Residue replacements in a minibinder against a DUF6933 domain

The starting design is a 66-residue minibinder modelled against a DUF6933 domain-containing protein from Capsulimonas, with its first strand paired along the edge of a target sheet. All structures are computed, and each stated effect on binding comes from calculation rather than experiment.

Target sequence: MGMTPEDVAITLPSTSALGDWYANILFTRPEQIVLCVSEKSRLCVLITAKDADTIAQRIEDAIIEILREIGVADSQIQSEKARMAPLAYGATTDAPAMRSVIGSMTEYTKNLDFFLEAEELTLPEIARKMSDMICGPLQYARPTEAAKKLLAEA

Starting design: MEIEFPFVIGNHASGRPSFYAPFPDEDIEDEDKITLFVFDRKGNILAKFSSEDEDEVVEQAREYLQ

Predicted structure:
């Protein structure tokens, strides 16, 4: 289970403005949901957990769509897409940033239960609403506002 | 709902090259079963676990990763 020098080099900070994205699969029925949260902005996206081969691409597509919906210019979106490449999957480690992101994911999971009971909202609509709630780790800024600022400064 | 198997997606994702994601199993028509897939960094499926019991699936996945 040890890491090689190459594995350690792979764990260097992401070049993307929004950082890596932390995901979890939620055991909802009849379909499971992937909740994915930006390391730095705490934006969240939601997709159904189907077609295991396409999860990363579908998460990227959802990220691009939420950035578009919150009003990020296409040139900024394309720049962030380039900074995110190449996408890879990784296991999480018990790092300080990881703990804070897990806290945000836990809070989103609780809020998700409320929105799913409404039944009139799509997963993208829920993600958009949740991403616009104040966030303690961001000193009570909204993830949508944080994302716009990070992308403007990139 | 709890955070069981968090994973990372990105260009400098941390940790080992293997991770987990539970997904519906298209080959199983039993809606009560939960399936976990273990992936490598490139998304190749390394293992699959299925059960009607979430705790059993989680335990099998954890034992695999030891």
């Amino acid at each position: 289970m040890g890491m090689t020098p190459e594995d350690v080099a792979i764990t260097l900070p992401s070049t993307s403005a929004l950082g890596d994205w932390y995901a979890n699969i939620l055991f909802t029925r009849p379909e499971q949901i992937v909740l994915c949260v930006s390391e730095k902005s705490r934006l969240c996206v939601l997709i159904t957990a189907k077609d295991a081969d396409t999860i990363a691409q579908r998460i990227e597509d959802a990220i691009i769509e939420i950035l578009r919906e919150i009003g990020v210019a296409d040139s900024q979106i394309q720049s962030e897409k380039a900074r995110m490449a190449p996408l890879a999957y990784g296991a999480t480690t018990d790092a300080p940033a990881m703990r804070s992101v897990i806290g945000s994911m836990t809070e989103y999971t609780k809020n998700l239960d409320f929105f799913l009971e409404a039944e009139e909202l799509t997963l993208p609509e829920i993600a958009r609403k949740m991403s616009d709630m104040i966030c303690g780790p961001l000193q009570y800024a909204r993830p949508t506002e944080a994302a716009k600022k990070l992308l403007a400064e990139a | 709902m709890e955070i069981e198997f968090p994973f990372v997606i990105g260009n400098h994702a941390s940790g080992r090259p293997s991770f987990y994601a539970p997904f519906p199993d298209e080959d199983i028509e039993d809606e009560d079963k939960i399936t976990l897939f273990v992936f490598d960094r490139k998304g190749n499926i390394l293992a699959k676990f299925s059960s009607e019991d979430e705790d059993e699936v989680v335990e099998q996945a954890r034992e695999y990763l030891q």

Residues belong to the binder unless assigned to the target. The strand from Phe7 to Ile9, together with Gly10, forms backbone hydrogen bonds with target Trp21 and Ala23 on one side and target Ala88 and Gly90 on the other. Asn11 and His12 lie by the target loop around Ser14, while Phe23 rests against target Ile25, Ala49, Ala52 and Ile55. Each mutant is made from, and compared with, the best design so far, called the working design.

The first mutant combines phenylalanine 7 to valine, histidine 12 to arginine, phenylalanine 23 to glutamine and isoleucine 34 to methionine, and scores below the starting design. No reliable complex emerges. Both phenylalanines had covered target Ile25, so the loss of nonpolar surface is a plausible cause.

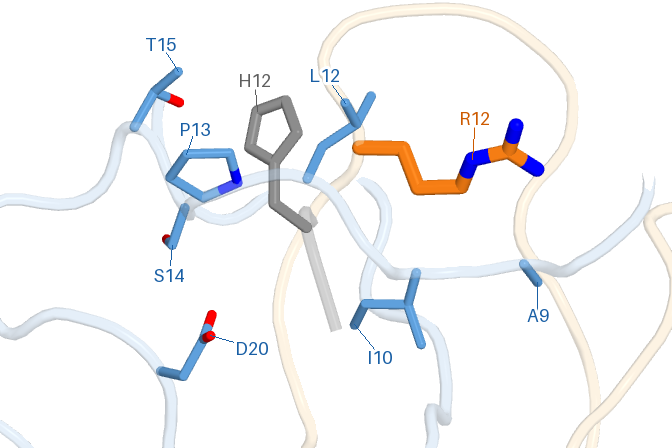
Histidine 12 to arginine near target Leu12 to Thr15, with the old side chain gray, the new one orange and target residues blue. Only one of the repeated predictions is pictured each time, with dashes for its possible hydrogen bonds; the discussion ignores those that don't recur across predictions.

With proline 6 to tyrosine, valine 8 to glutamate and phenylalanine 19 to asparagine, predicted binding is reduced. The placement becomes uncertain. Glutamate may be repelled by target Asp20, which Val8 touched, and asparagine offers target Tyr89 less nonpolar surface than the ring did.

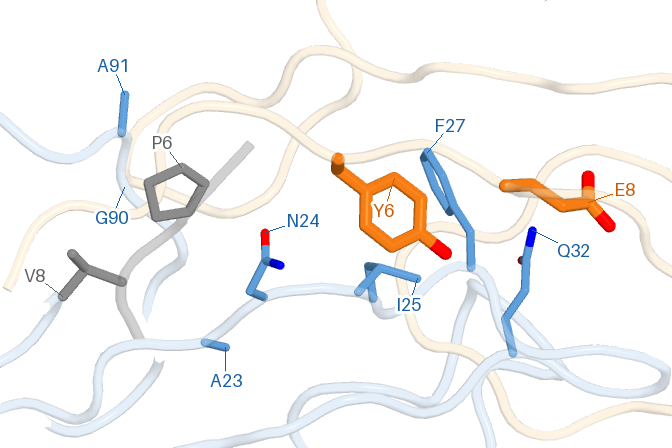
Valine 8 to glutamate and proline 6 to tyrosine, overlaid on the earlier pose, with target Ala23, Asn24, Gly90 and Ala91.

Replacing glutamate 4 with leucine, phenylalanine 7 with leucine and valine 8 with serine leaves predicted binding essentially unchanged. The binder sits differently, however. Leu4 takes over the backbone pairing with target Trp21 and Ala23, while positions 7 and 8 largely disengage, so this mutant says little about their tolerance in the original pose. It is not retained.

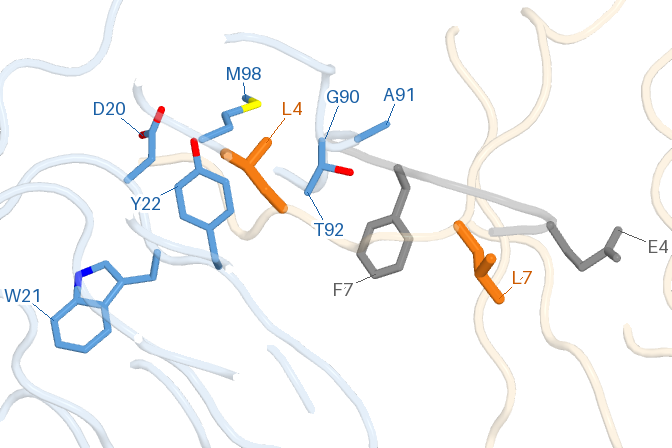
Glutamate 4 to leucine and phenylalanine 7 to leucine, with the old binder overlaid on the new pose, and target Asp20 to Tyr22.

Valine 8 to isoleucine, alanine 21 to aspartate, glutamate 26 to aspartate and glutamate 31 to tyrosine together are expected to reduce affinity. No dependable pose is found. Asp21 could bring a charge near nonpolar target Ile25, and Asp26 preserves the negative charge that lay near target Asp51.

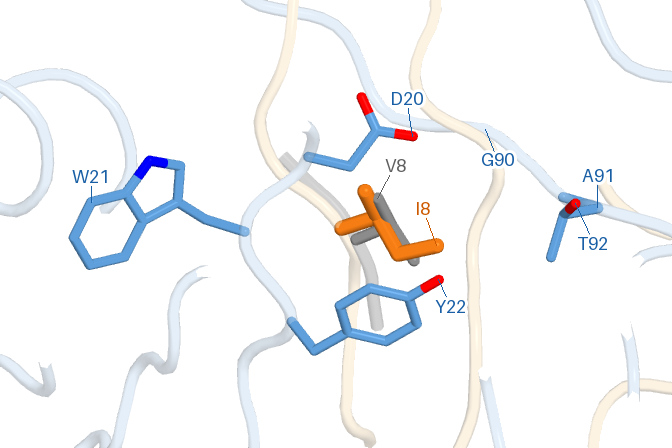
Valine 8 to isoleucine beside target Asp20, Tyr22 and Thr92.

A mutant bearing aspartate 32 to glutamate, isoleucine 34 to leucine, glutamate 54 to aspartate and glutamine 66 to glutamate scores about level with the working design. None of these positions had a steady contact. Leu34 now reaches target Phe27, without evident benefit, and the replacements are dropped.

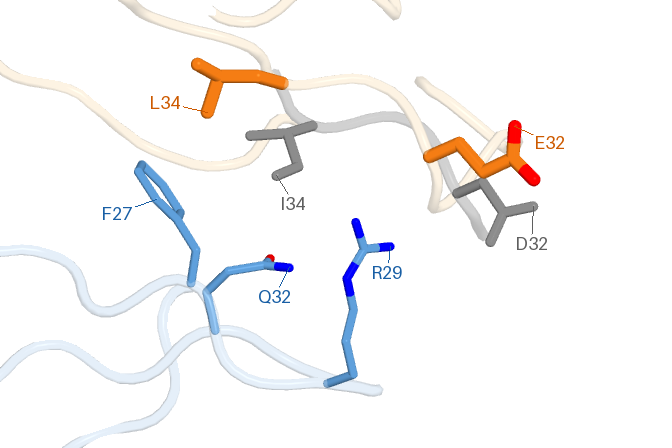
Isoleucine 34 to leucine and aspartate 32 to glutamate near target Phe27 and Arg29.

For glutamate 4 to glutamine, proline 6 to glutamine and histidine 12 to asparagine, predicted binding is much the same. Position 6 trades target Thr92 for target Asn24 and Met98, and position 12 gives up its packing and hydrogen bond around target Pro13. The histidine therefore seems dispensable, unless gains offset its loss. The working design stands.

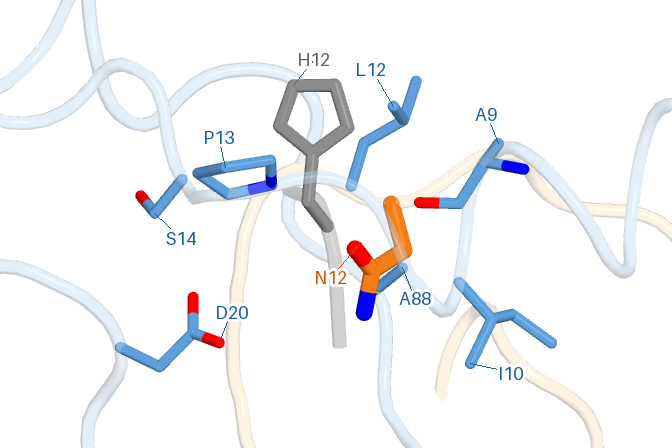
Histidine 12 to asparagine near target Ala9, Ile10, Leu12 and Pro13.

Glycine 15 to leucine, alanine 21 to serine and aspartate 32 to histidine yield what is expected to be a weaker binder. Its position is unresolved. These residues had at most grazed the target, so the contacts offer no explanation.

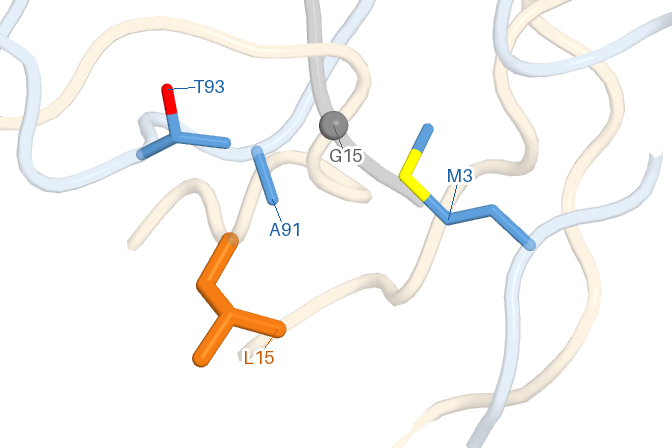
Glycine 15 to leucine, overlaid on the earlier pose, near target Ala91 and Thr93.

The combination of phenylalanine 5 to leucine, isoleucine 9 to asparagine and phenylalanine 39 to tryptophan scores below the working design. No convincing pose results. Ile9 had nestled among target Ala56, Ile59 and Leu87, where a polar amide would probably lack hydrogen-bond partners.

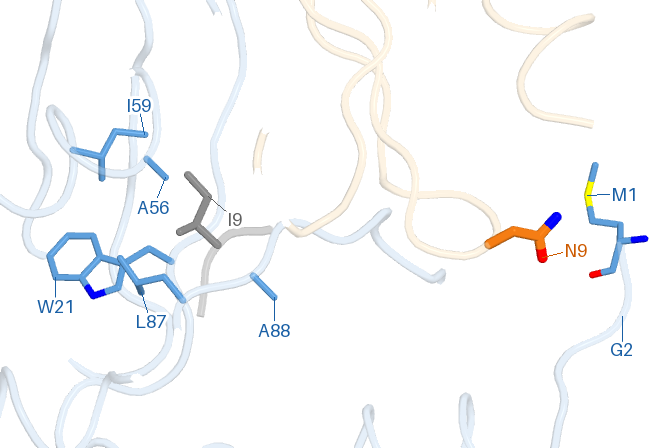
Isoleucine 9 to asparagine, overlaid on the earlier pose, with target Ala56, Ile59 and Leu87.

When asparagine 11 to valine accompanies serine 18 to valine, aspartate 32 to glutamate and threonine 35 to histidine, predicted binding is reduced. Only Asn11 had engaged the target, hydrogen bonding to its Ser14, Thr15 and Arg83. Valine's side chain cannot do this, but without a reliable model the cause remains open.

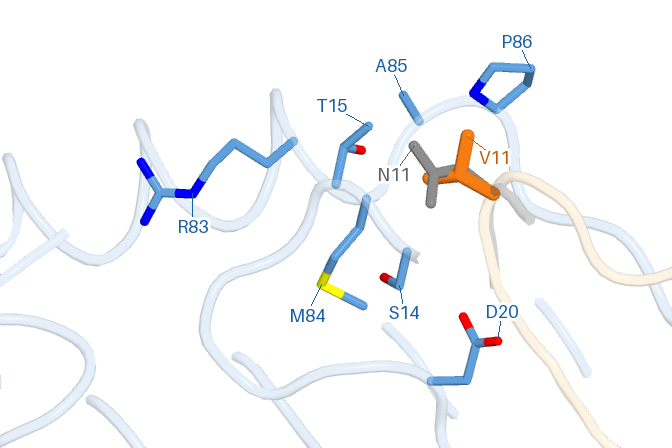
Asparagine 11 to valine among target Ser14, Thr15, Arg83 and Met84.

Histidine 12 to glycine, serine 14 to proline and glycine 15 to asparagine are together expected to enhance affinity. The loop finds new partners. Gly12 hydrogen bonds through its backbone to target Asp20, Pro14 exchanges a backbone bond to target Ala91 for packing against target Met98, and Asn15 pairs with the backbone of target Ile10. Glycine's flexibility and proline's rigidity may jointly suit this path. The mutant becomes the working design.

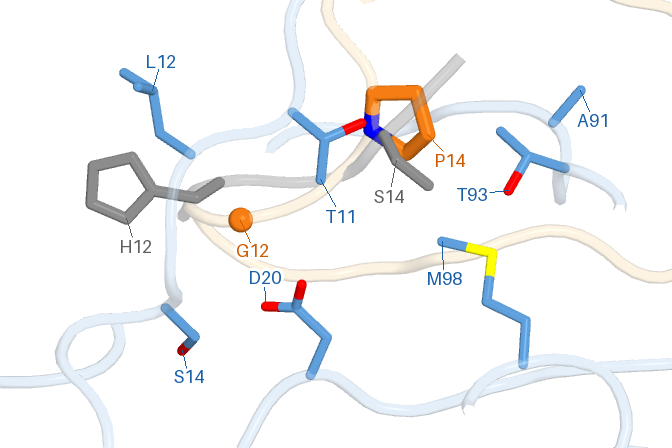
Histidine 12 to glycine and serine 14 to proline with target Asp20, Ala91 and Met98.

A mutant with valine 8 to serine, isoleucine 9 to valine, glycine 10 to methionine and glutamate 26 to tyrosine scores far below this design. It cannot be placed with confidence. Smaller side chains may underfill the sites at target Tyr22 and Ile59, and methionine may crowd the backbone pairing that Gly10 made with target Ala88.

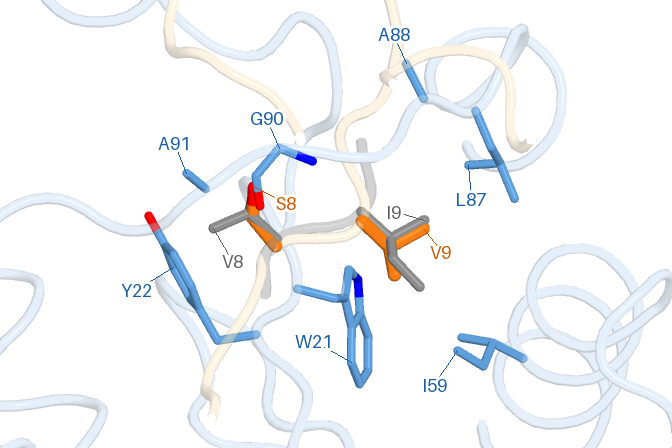
Valine 8 to serine and isoleucine 9 to valine near target Tyr22, Ile59 and Leu87.

Phenylalanine 19 to tyrosine, phenylalanine 39 to alanine and isoleucine 45 to alanine are expected to reduce affinity. Position 19 leaves target Tyr89 to Ala91, and neither alanine reaches target Ala52. Pro22 and Phe23 also lose packing, suggesting a wider loosening of the nonpolar face.

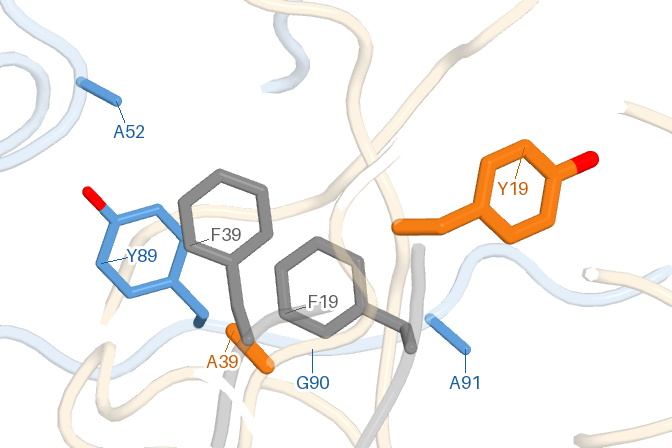
Phenylalanine 19 to tyrosine and phenylalanine 39 to alanine with target Ala52 and Tyr89 to Ala91.

With serine 18 to proline, phenylalanine 19 to valine and alanine 47 to lysine, predicted binding is improved. Val19 still covers target Tyr89 and Gly90, so a ring appears unnecessary, and the other two residues make no steady contact. Ile9 shifts from target Ile59 to target Ala56 and Leu87, and Phe37 gains target Ala52. The benefit may thus be indirect, and all three replacements enter the working design.

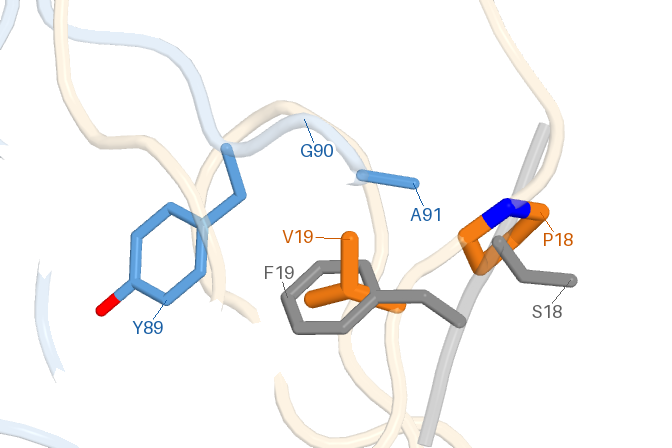
Phenylalanine 19 to valine and serine 18 to proline near target Tyr89 to Ala91.

Introducing phenylalanine 7 to leucine, glycine 12 to valine, valine 19 to arginine and aspartate 40 to glutamate gives what is expected to be a much weaker binder. The complex is poorly defined. Valine could hinder the approach of position 12 to target Asp20, and arginine would put a charge where Val19 packed on target Tyr89.

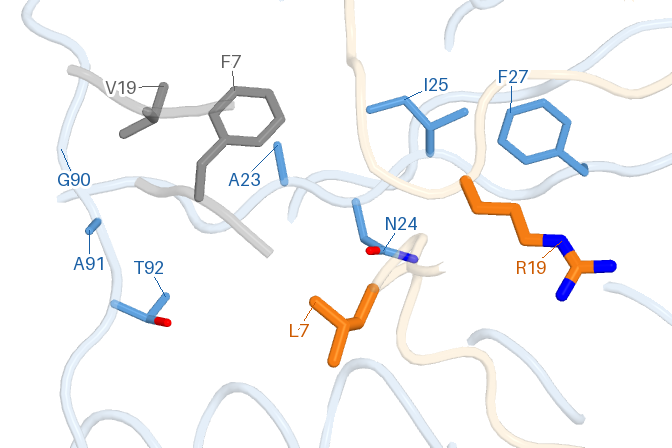
Phenylalanine 7 to leucine and valine 19 to arginine, overlaid on the earlier pose, with target Ala23, Ile25 and Gly90.

Phenylalanine 23 to leucine, proline 24 to glutamate and phenylalanine 39 to histidine produce a mutant scoring well below the working design. His39 keeps its partners, but Leu23 no longer packs against target Ile25, Ala52 or Ile55. Glu24 loses proline's fit against target Gln32 and Ala49 and only brushes nearby residues, including acidic target Glu31 and Asp51. Lost packing and charge repulsion may both contribute.

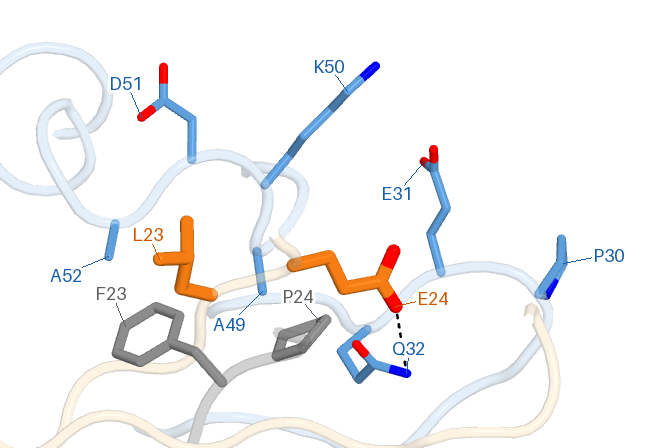
Phenylalanine 23 to leucine and proline 24 to glutamate near target Gln32 and Ala49 to Ala52.

Predicted binding is sharply reduced by methionine 1 to phenylalanine, phenylalanine 7 to leucine and proline 24 to lysine. Phe1 abandons methionine's site on target Leu26, Thr28 and Thr109. Leu7 keeps the strand pairing but loses packing on target Ala23 and Ile25. Lys24 makes only glancing contact, as glutamate did, hinting that shape matters more than charge here.

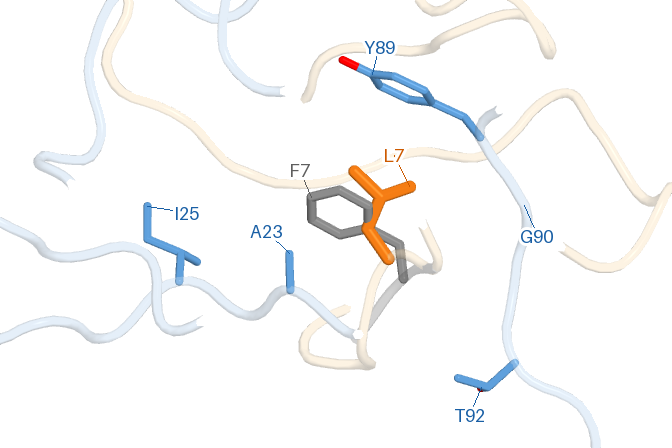
Phenylalanine 7 to leucine beside target Ala23, Ile25 and Tyr89.

Glutamate 2 to leucine, valine 8 to aspartate and phenylalanine 23 to leucine are expected to reduce affinity greatly. No trustworthy arrangement is obtained. The mutant repeats two suspect features, an acid at the position next to target Asp20 and a smaller residue at position 23.

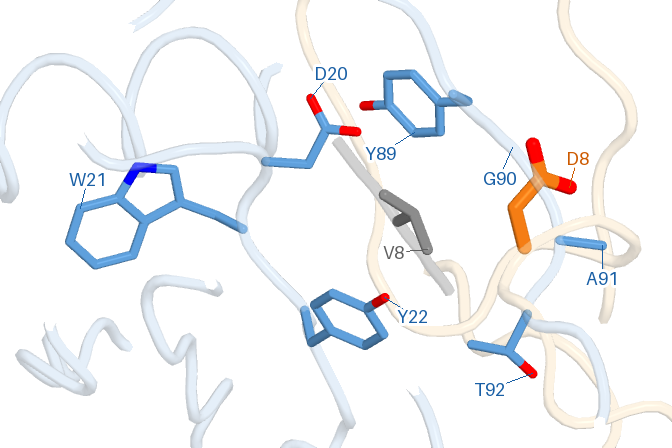
Valine 8 to aspartate, overlaid on the earlier pose, near target Asp20, Tyr22 and Thr92.

The mutant carrying glutamate 2 to phenylalanine, phenylalanine 39 to alanine, aspartate 40 to glutamate and arginine 41 to histidine scores far below the working design. Position 2 loses its backbone bond to target Asn24. His41 still hydrogen bonds to target Tyr89 but no longer packs on target Ala88. Ala39 loses target Ala52 and Phe23 sheds contacts too, suggesting that the ring at position 39 supports its neighbours.

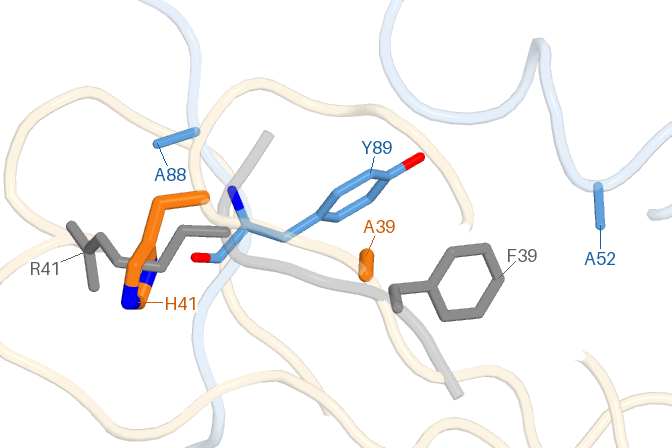
Arginine 41 to histidine and phenylalanine 39 to alanine with target Ala52, Ala88 and Tyr89.

Asparagine 11 to proline, phenylalanine 23 to tryptophan, leucine 36 to valine and valine 57 to alanine give what is expected to be a stronger binder. Trp23 keeps the phenylalanine's partners, adds target Val34 and hydrogen bonds to the backbone of target Ala49, as an indole can and a phenyl ring cannot. Pro11 gives up asparagine's hydrogen bonds and packs on target Met84 and Ala85, so those bonds appear inessential. Positions 36 and 57 remain without steady contact. No replacement is isolated, and all four are kept.

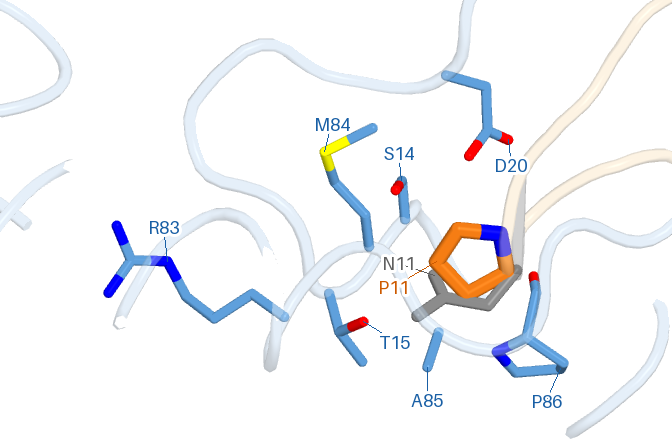
Asparagine 11 to proline among target Ser14, Thr15, Met84 and Ala85.

This mutant is the best design overall, scoring far above the start with a confidently predicted interface.

Final design: MEIEFPFVIGPGAPNRPPVYAPWPDEDIEDEDKITVFVFDRKGNILKKFSSEDEDEAVEQAREYLQ

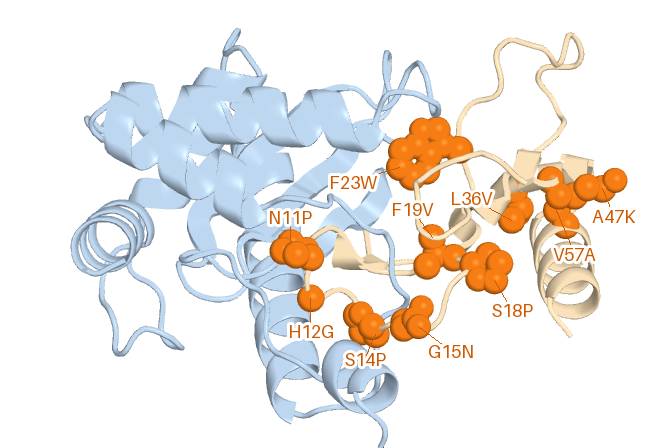
The final complex, with the target pale blue, the binder pale orange and side chains that differ from the start as orange spheres.

Although replacements were only assessed in groups, the predictions favor a strand paired between target Trp21 to Ala23 and target Ala88 to Gly90, carrying phenylalanine at 7, valine at 8 and isoleucine at 9, followed by glycine at 10. They favor a loop with Pro11, Gly12 and Pro14, a nonpolar residue such as valine at 19, and a large aromatic at 23, with tryptophan reaching the most of the patch around target Ile25 and Ala49. Met1, Pro24, Phe39 and Arg41 complete the preferred contacts. They disfavor acids at 8, polar side chains at 9 and 19, charges at 24, and smaller residues at 23 and 39.